The target is a (2Fe-2S) ferredoxin domain-containing protein from Planctomycetota.

Target sequence: MTSDQDSAAPAAPLTTKVKPPAQILFCKGCCCGKTERGLPEVPVDRLKAIWKSEKLNKGVQLTISGCLGPCDLPNVAVVVTPQGTEWYGRLDGDAHYDAIIDWARACLAEGSALPMPKSLEPNRFERF

Starting minibinder: GNYTAEELAEILAKNPSEGEVQVLVAEAFNFGQLELAEREMMKNPRYRRIFKRFAKKHYGIDVQ

The two are predicted to dock like this:
């Protein structure tokens, strides 16, 4: 056996995908998005459509997840960046989701993970 | 990254939900700790399945 047969690449990293500067996860399940229980909608179709049409995944990766745990603060989103993880709860209505969408647009334009808008600071909470 | 192997193992020992495991994978991806997360999660078939499915869907990773 010669190194020509062993000259295959050294152990590759687990991912070849170019990582965007941020990822946002929206909780959908358990309580989040249960409008039949009088809880706020998670506008999943709208979020996916905007992310696709504006190619926002190059700036902020969109993930729609199942229940993320905190069922007493619906609706929940988690923002993950190399600087840390931030949890946002009580998301309700277009103003909150529009602010998140605008934040994602800004991250894409800047090519970096910008701070979440100040208007969402009251929704921030400590998980753990 | 945010976790040592010991810390991640302690978190996983508390039997986190699938959603919580997905957040841990997302953290590992964004902190540059995917190899660490893979090693710890592959020790348990449930976490292995969650890791493999989530990483393939969202990051394009095929793990063995």
């Amino acid at each position: 056996m010669t190194s020509d047969q062993d000259s295959a690449a050294p152990a590759a990293p687990l991912t070849t995908k170019v990582k965007p500067p941020a990822q946002i996860l929206f909780c959908k399940g358990c309580c989040c998005g249960k409008t039949e229980r009088g809880l706020p909608e998670v506008p999943v179709d709208r979020l996916k459509a905007i992310w696709k049409s504006e190619k926002l995944n190059k700036g902020v990766q969109l993930t729609i997840s199942g229940c993320l745990g905190p069922c007493d603060l619906p609706n929940v989103a988690v923002v993950v960046t190399p600087q840390g993880t931030e949890w946002y709860g009580r998301l309700d209505g277009d103003a909150h989701y529009d602010a998140i969408i605008d934040w994602a647009r800004a991250c894409l334009a800047e090519g970096s993970a910008l701070p979440m808008p100040k208007s969402l600071e009251p929704n921030r909470f400590e998980r753990f | 990254g945010n976790y040592t192997a010991e810390e991640l193992a302690e978190i996983l020992a508390k039997n986190p939900s699938e959603g919580e495991v997905q957040v841990l994978v997302a953290e590992a991806f964004n902190f540059g700790q995917l190899e660490l997360a893979e090693r710890e999660m592959m020790k348990n078939p449930r976490y292995r399945r969650i890791f493999k499915r989530f990483a393939k869907k969202h990051y394009g990773i095929d793990v063995q």

All structures and binding outcomes here were predicted from models of the interface, and none was measured.

## Variant 1: G19Q and E38S

With G19Q and E38S, the binder was predicted to bind more weakly than the starting design, which served as the first baseline. Gly19 in helix 2 had grazed the target's Cys67 and Leu68, and Glu38 in helix 3 had rested against target Leu14. The variant could not be placed reliably, and neither change could be singled out.

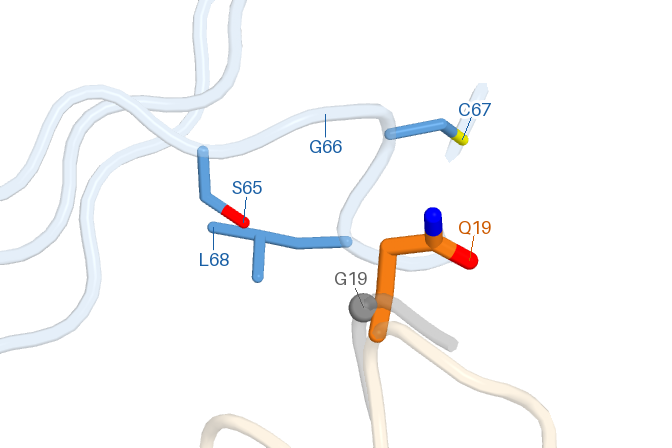
G19Q near target Ser65, Gly66, Cys67 and Leu68, with the old side chain gray, the new one orange and target residues blue. Dashes in these pictures mark polar contacts in a single prediction; the discussion ignores those that don't recur across predictions.

## Variant 2: A26N and L34I

A26N and L34I together were predicted to destabilize the complex greatly. Ala26 in helix 2 had lain against target Leu25, and Leu34 in helix 3 against target Leu14. Both nonpolar contacts may have been disturbed, but the binding mode was too uncertain to tell.

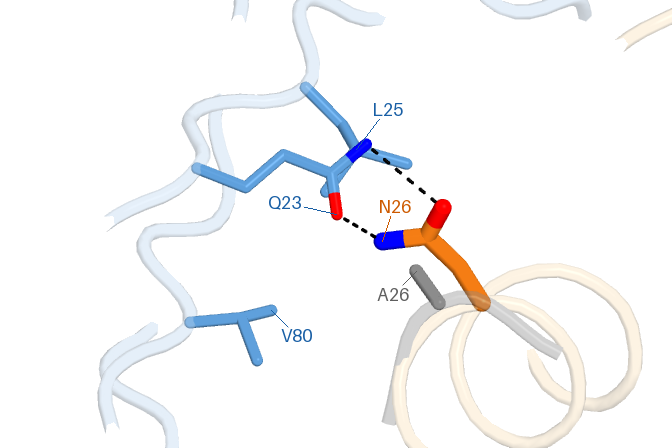
A26N near target Gln23, Leu25 and Val80.

## Variant 3: G19R and Q22V

The variant carrying G19R and Q22V was predicted to bind much more weakly. Binder Gly19 and Gln22 had only skimmed the target segment from Ser65 to Leu68. No dependable arrangement emerged to show how either replacement fitted.

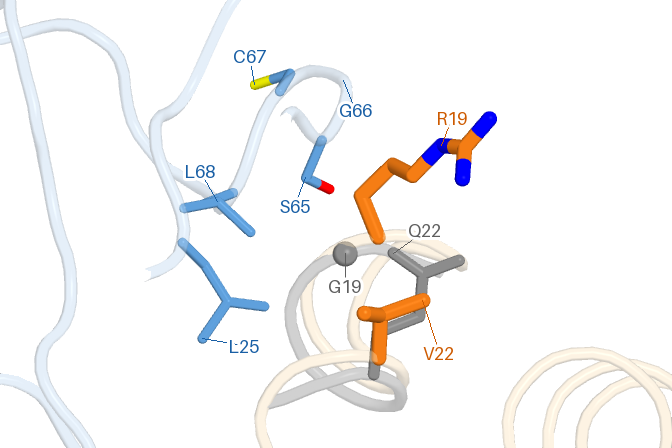
G19R and Q22V near target Leu25 and Ser65 through Leu68.

## Variant 4: F29H

F29H left predicted binding about the same. Like the phenylalanine, the histidine in helix 2 leaned on target Lys19, and it added a hydrogen bond to target Thr16. Binder Asn30 meanwhile traded its bond to target Gln23 for one to the Thr81 backbone. The baseline was retained.

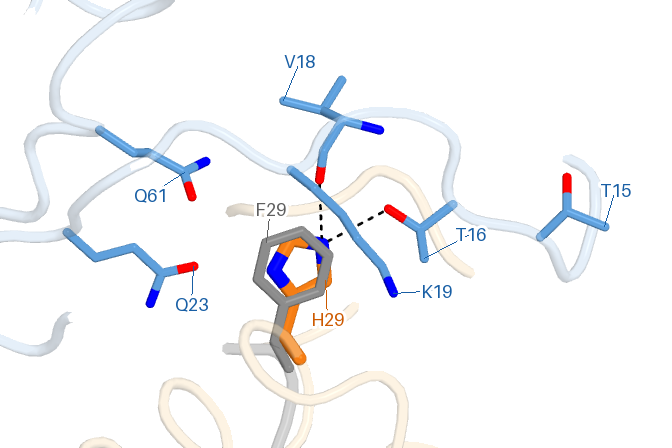
F29H near target Thr16 and Lys19.

## Variant 5: G19K

On its own, G19K was predicted to destabilize the complex severely, and the binder found no reliable placement. Glycine has no side chain, so even its faint contact with target Cys67 and Leu68 could mean that little room remained. A long lysine probably crowded that loop.

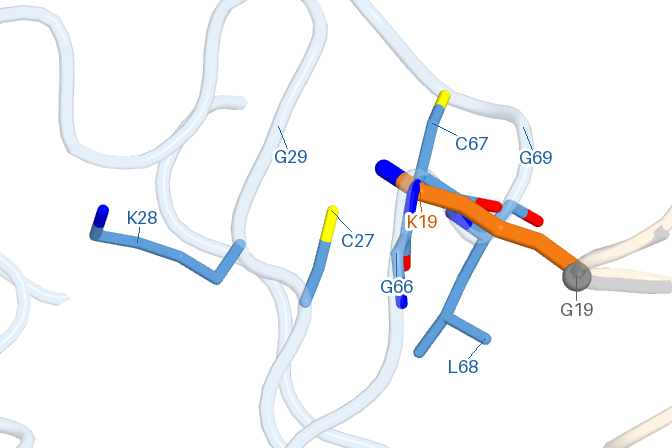
G19K, overlaid on the earlier design's pose, near target Gly66, Cys67, Leu68 and Gly69.

## Variant 6: A26N

Much weaker binding was predicted for A26N alone, so the loss in variant 2 did not require L34I. Again the binding mode was uncertain. The small methyl group beside target Leu25 had become a larger, polar amide, probably a poor match for a close nonpolar contact.

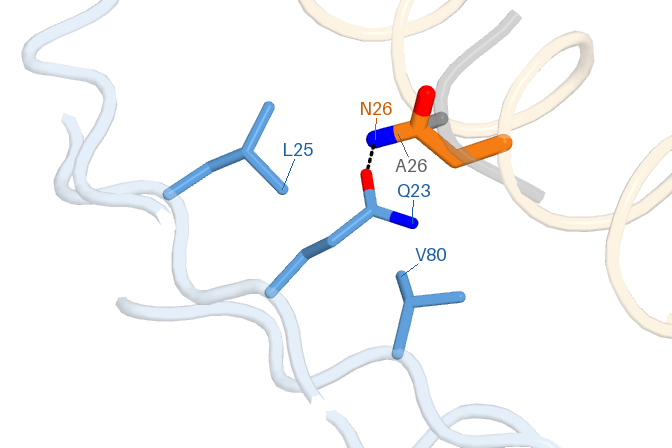
A26N near target Gln23, Leu25 and Val80.

## Variant 7: Q22F

Q22F made little difference to predicted binding and was set aside. The ring settled against target Ser65, which the glutamine had only brushed. Elsewhere, gains and losses may have cancelled: binder Ser17 bonded to the target's Cys67 backbone, while binder Ala26 lost contact with Leu25.

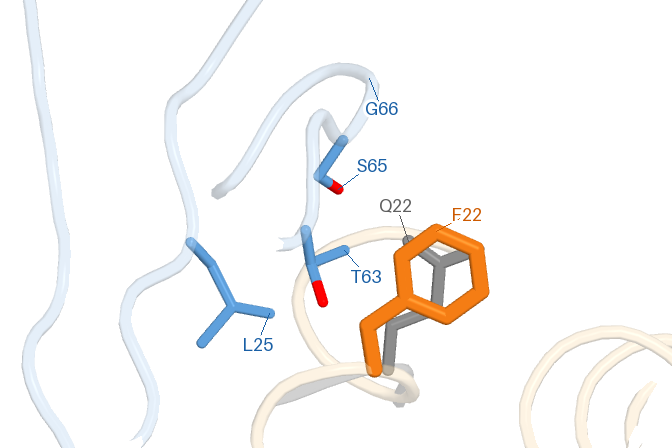
Q22F near target Leu25, Thr63, Ser65 and Gly66.

## Variant 8: E27V and F29T

The predicted stability of the complex hardly moved with E27V and F29T. In helix 2, Val27 kept the glutamate's contact with target Val80 but could not make its hydrogen bond to Thr85. Binder Thr29 still reached target Lys19. Neither that bond nor the ring seemed essential, though the baseline kept both.

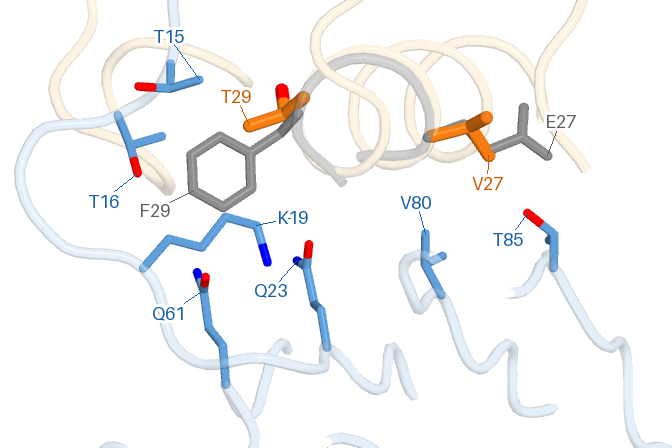
F29T and E27V near target Thr16, Lys19, Val80 and Thr85.

## Variant 9: F31Q

F31Q was predicted to bind much more tightly and became the baseline. Phe31 in helix 2 had lain over target Pro82 and Gly84, whereas the glutamine hydrogen-bonded to the Pro82 backbone. An amide plausibly suited this turn's exposed backbone better than a ring did.

The binder also shifted, which may have contributed. Its Ser17 bonded to the target's Cys67 backbone, its Glu20 met Leu68, and its Ala26 moved from Leu25 to Val80.

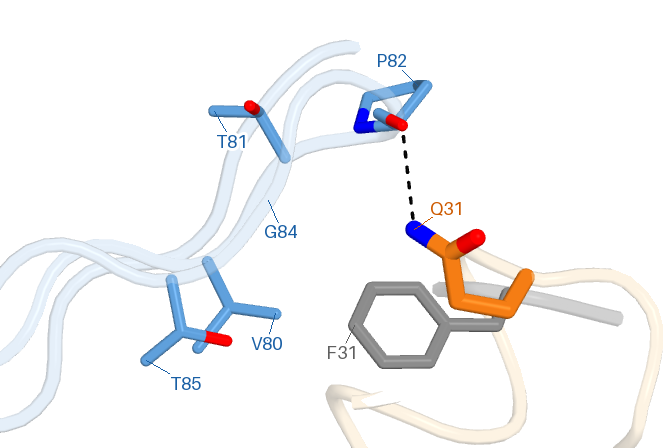
F31Q near target Thr81, Pro82 and Gly84.

## Variant 10: Q22D

Predicted binding was essentially unchanged by Q22D. In the shifted baseline, binder Gln22 hydrogen-bonded to target Ser65, and the shorter, charged aspartate did the same. Binder Tyr59 lost backbone bonds to target Lys17 and Val18 without evident cost. Glutamine stayed.

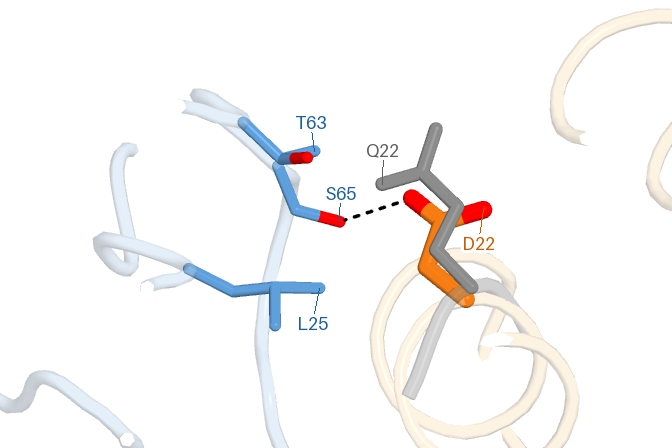
Q22D near target Leu25, Thr63 and Ser65.

## Variant 11: N30Y

N30Y was predicted to stabilize the complex greatly and was carried forward. Asn30 in helix 2 had bonded to target Gln23 and touched Val80, Thr81 and Pro82. The tyrosine kept those three contacts, extended across target Pro20 through Gln23, and hydrogen-bonded to the backbone of Pro20 and Ala22. Its broad ring probably filled the space between the two target segments, with the prolines offering good nonpolar surfaces.

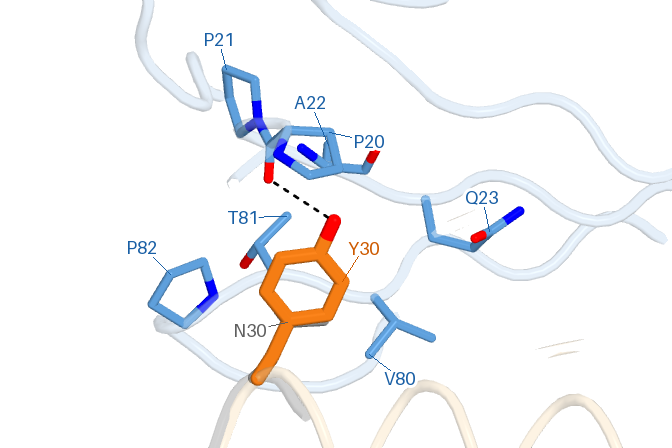
N30Y near target Pro20 through Gln23 and Val80 through Pro82.

## Variant 12: Y59N

With Y59N, the binder was predicted to bind far more weakly. Tyr59 in helix 4 had rested on target Pro20, bonded to Gln23 and made a backbone-mediated bond with Thr16. The asparagine only grazed target Lys17, Val18 and Gln23, and binder Ala26 and Phe54 also lost Gln23. The tyrosine's reach apparently helped seat its neighbours.

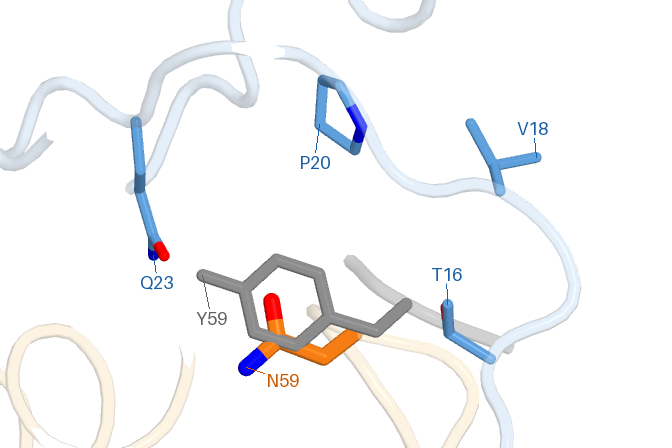
Y59N near target Thr16, Val18, Pro20 and Gln23.

## Variant 13: Y30Q

Y30Q was predicted to destabilize the complex. The glutamine still bonded to the target's Pro20 backbone and touched Val80 through Pro82, but gave up the bond to Ala22 and the packing along Pro20 through Gln23. A flexible amide seemed unable to replace the ring's surface.

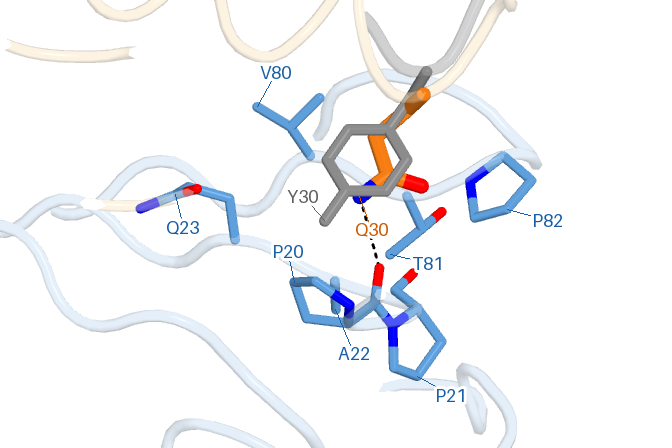
Y30Q near target Pro20 through Gln23 and Val80 through Pro82.

## Variant 14: E38R and G60D

Tighter binding was predicted for E38R with G60D, and both changes entered the baseline. Arg38 kept the glutamate's contact with target Leu14 and reached farther, touching Ala11 and bonding to the Ala12 backbone. Asp60, in the loop after helix 4, lay against target Val18, whereas the glycine had only brushed Thr16. Binder Gln31 also gained a bond to the target's Thr81 backbone. The benefit could not be assigned to either change alone.

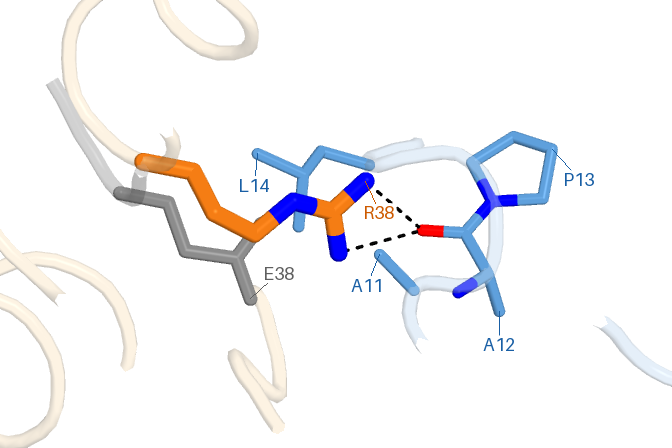
E38R near target Ala11, Ala12, Pro13 and Leu14.

## Variant 15: G19R and R38F

Combining G19R with R38F was predicted to destabilize the complex sharply. Binder Phe38 retained only target Leu14. Arg19 pressed against target Gly66 through Leu68, while binder Ser17 lost its bond to Cys67 and binder Glu20 left Leu68 and Gly69. This fitted crowding at position 19, although R38F may have contributed.

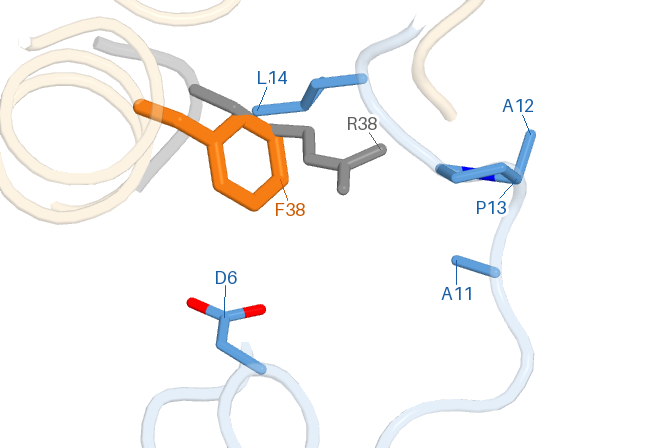
R38F near target Ala11, Ala12, Pro13 and Leu14.

## Variant 16: R38N

R38N was predicted to bind about as tightly as the baseline, which kept its arginine. The asparagine still touched target Leu14 but lost Ala11 and the bond to Ala12. Those extra contacts therefore seemed dispensable, hinting that G60D had mattered in variant 14 without establishing it.

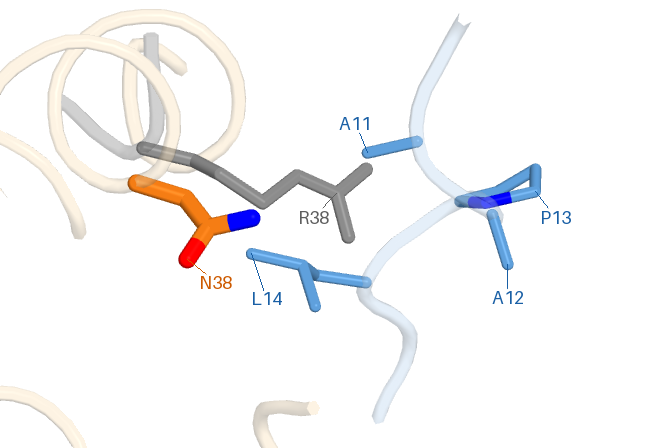
R38N near target Ala11, Ala12, Pro13 and Leu14.

## Variant 17: Q22E and Y30F

Q22E and Y30F had no appreciable effect on predicted binding and were not adopted. Binder Glu22 preserved the bond to target Ser65. Phe30, lacking a hydroxyl, lost both bonds to the target backbone yet kept the ring's packing. Together with Y30Q, this suggested that the ring mattered more than the hydrogen bonds.

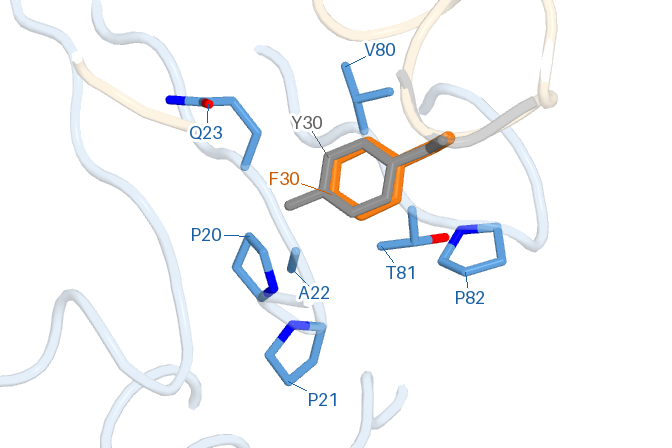
Y30F near target Pro20 through Gln23 and Val80 through Pro82.

## Variant 18: A26K

A26K was predicted to bind much more weakly. The alanine had sat against target Gln23 and Val80. The lysine kept both, touched Leu25 and hydrogen-bonded to Gln23, Gln61 and Thr63, but binder Glu27 lost target Val80 and binder Phe54 lost Gln23. As with asparagine, added bulk and polarity in a confined site probably cost more than any new bonds could repay.

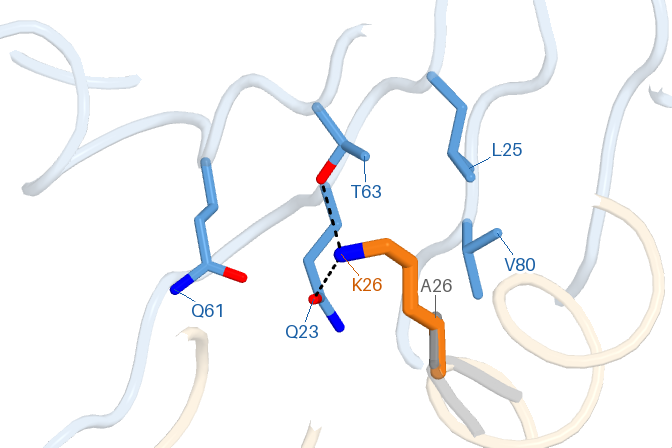
A26K near target Gln23, Leu25, Gln61, Thr63 and Val80.

## Variant 19: Q64I

Q64I left the predicted stability of the complex about where it was. Neither side chain at the binder's C-terminus made a lasting contact with the target, and the baseline stood.

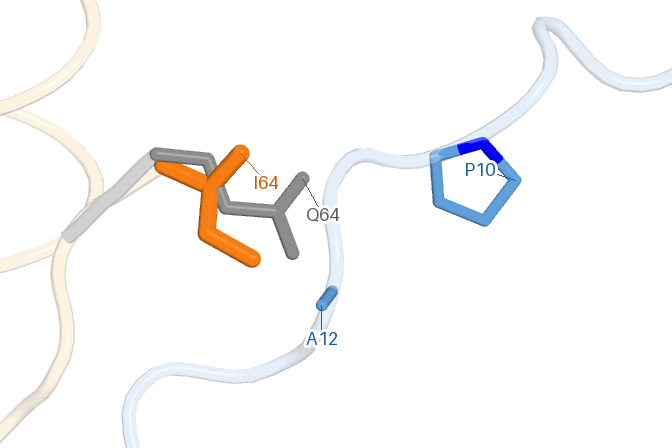
Q64I with target Pro10 and Ala12.

## The resulting design

The best design was variant 14, carrying F31Q, N30Y, E38R and G60D. It was predicted to bind much more tightly than the starting design, with a confidently modelled interface.

Final sequence: GNYTAEELAEILAKNPSEGEVQVLVAEAFYQGQLELARREMMKNPRYRRIFKRFAKKHYDIDVQ

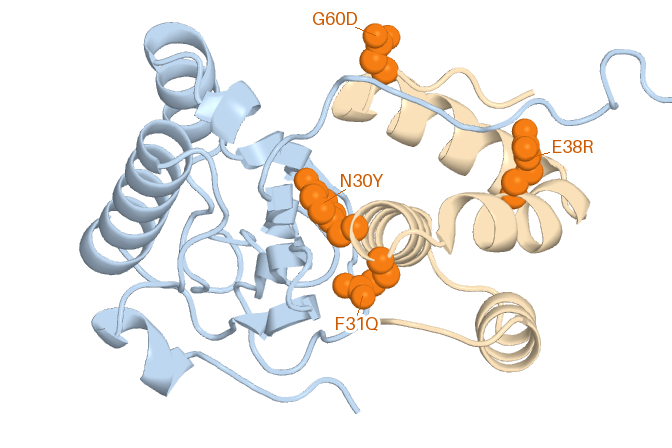
The final complex, with the target pale blue, the binder pale orange and side chains that differ from the start as orange spheres.

The predictions favored an interface carried by binder helices 2 and 4. Position 30 called for an aromatic ring between the target's Pro20–Gln23 and Val80–Pro82 segments, and position 31 for glutamine rather than phenylalanine beside the Pro82 backbone. At position 59, they favored tyrosine reaching target Pro20 and Gln23. Arg38 and Asp60 were favored as a pair, though asparagine served about as well at 38.

Binder positions 22, 27, 29 and 64 tolerated the replacements tried. The predictions argued against shortening Tyr59, exchanging the ring at 30 for an amide, or putting larger polar side chains in place of Gly19 and Ala26, where the target appeared to leave little room.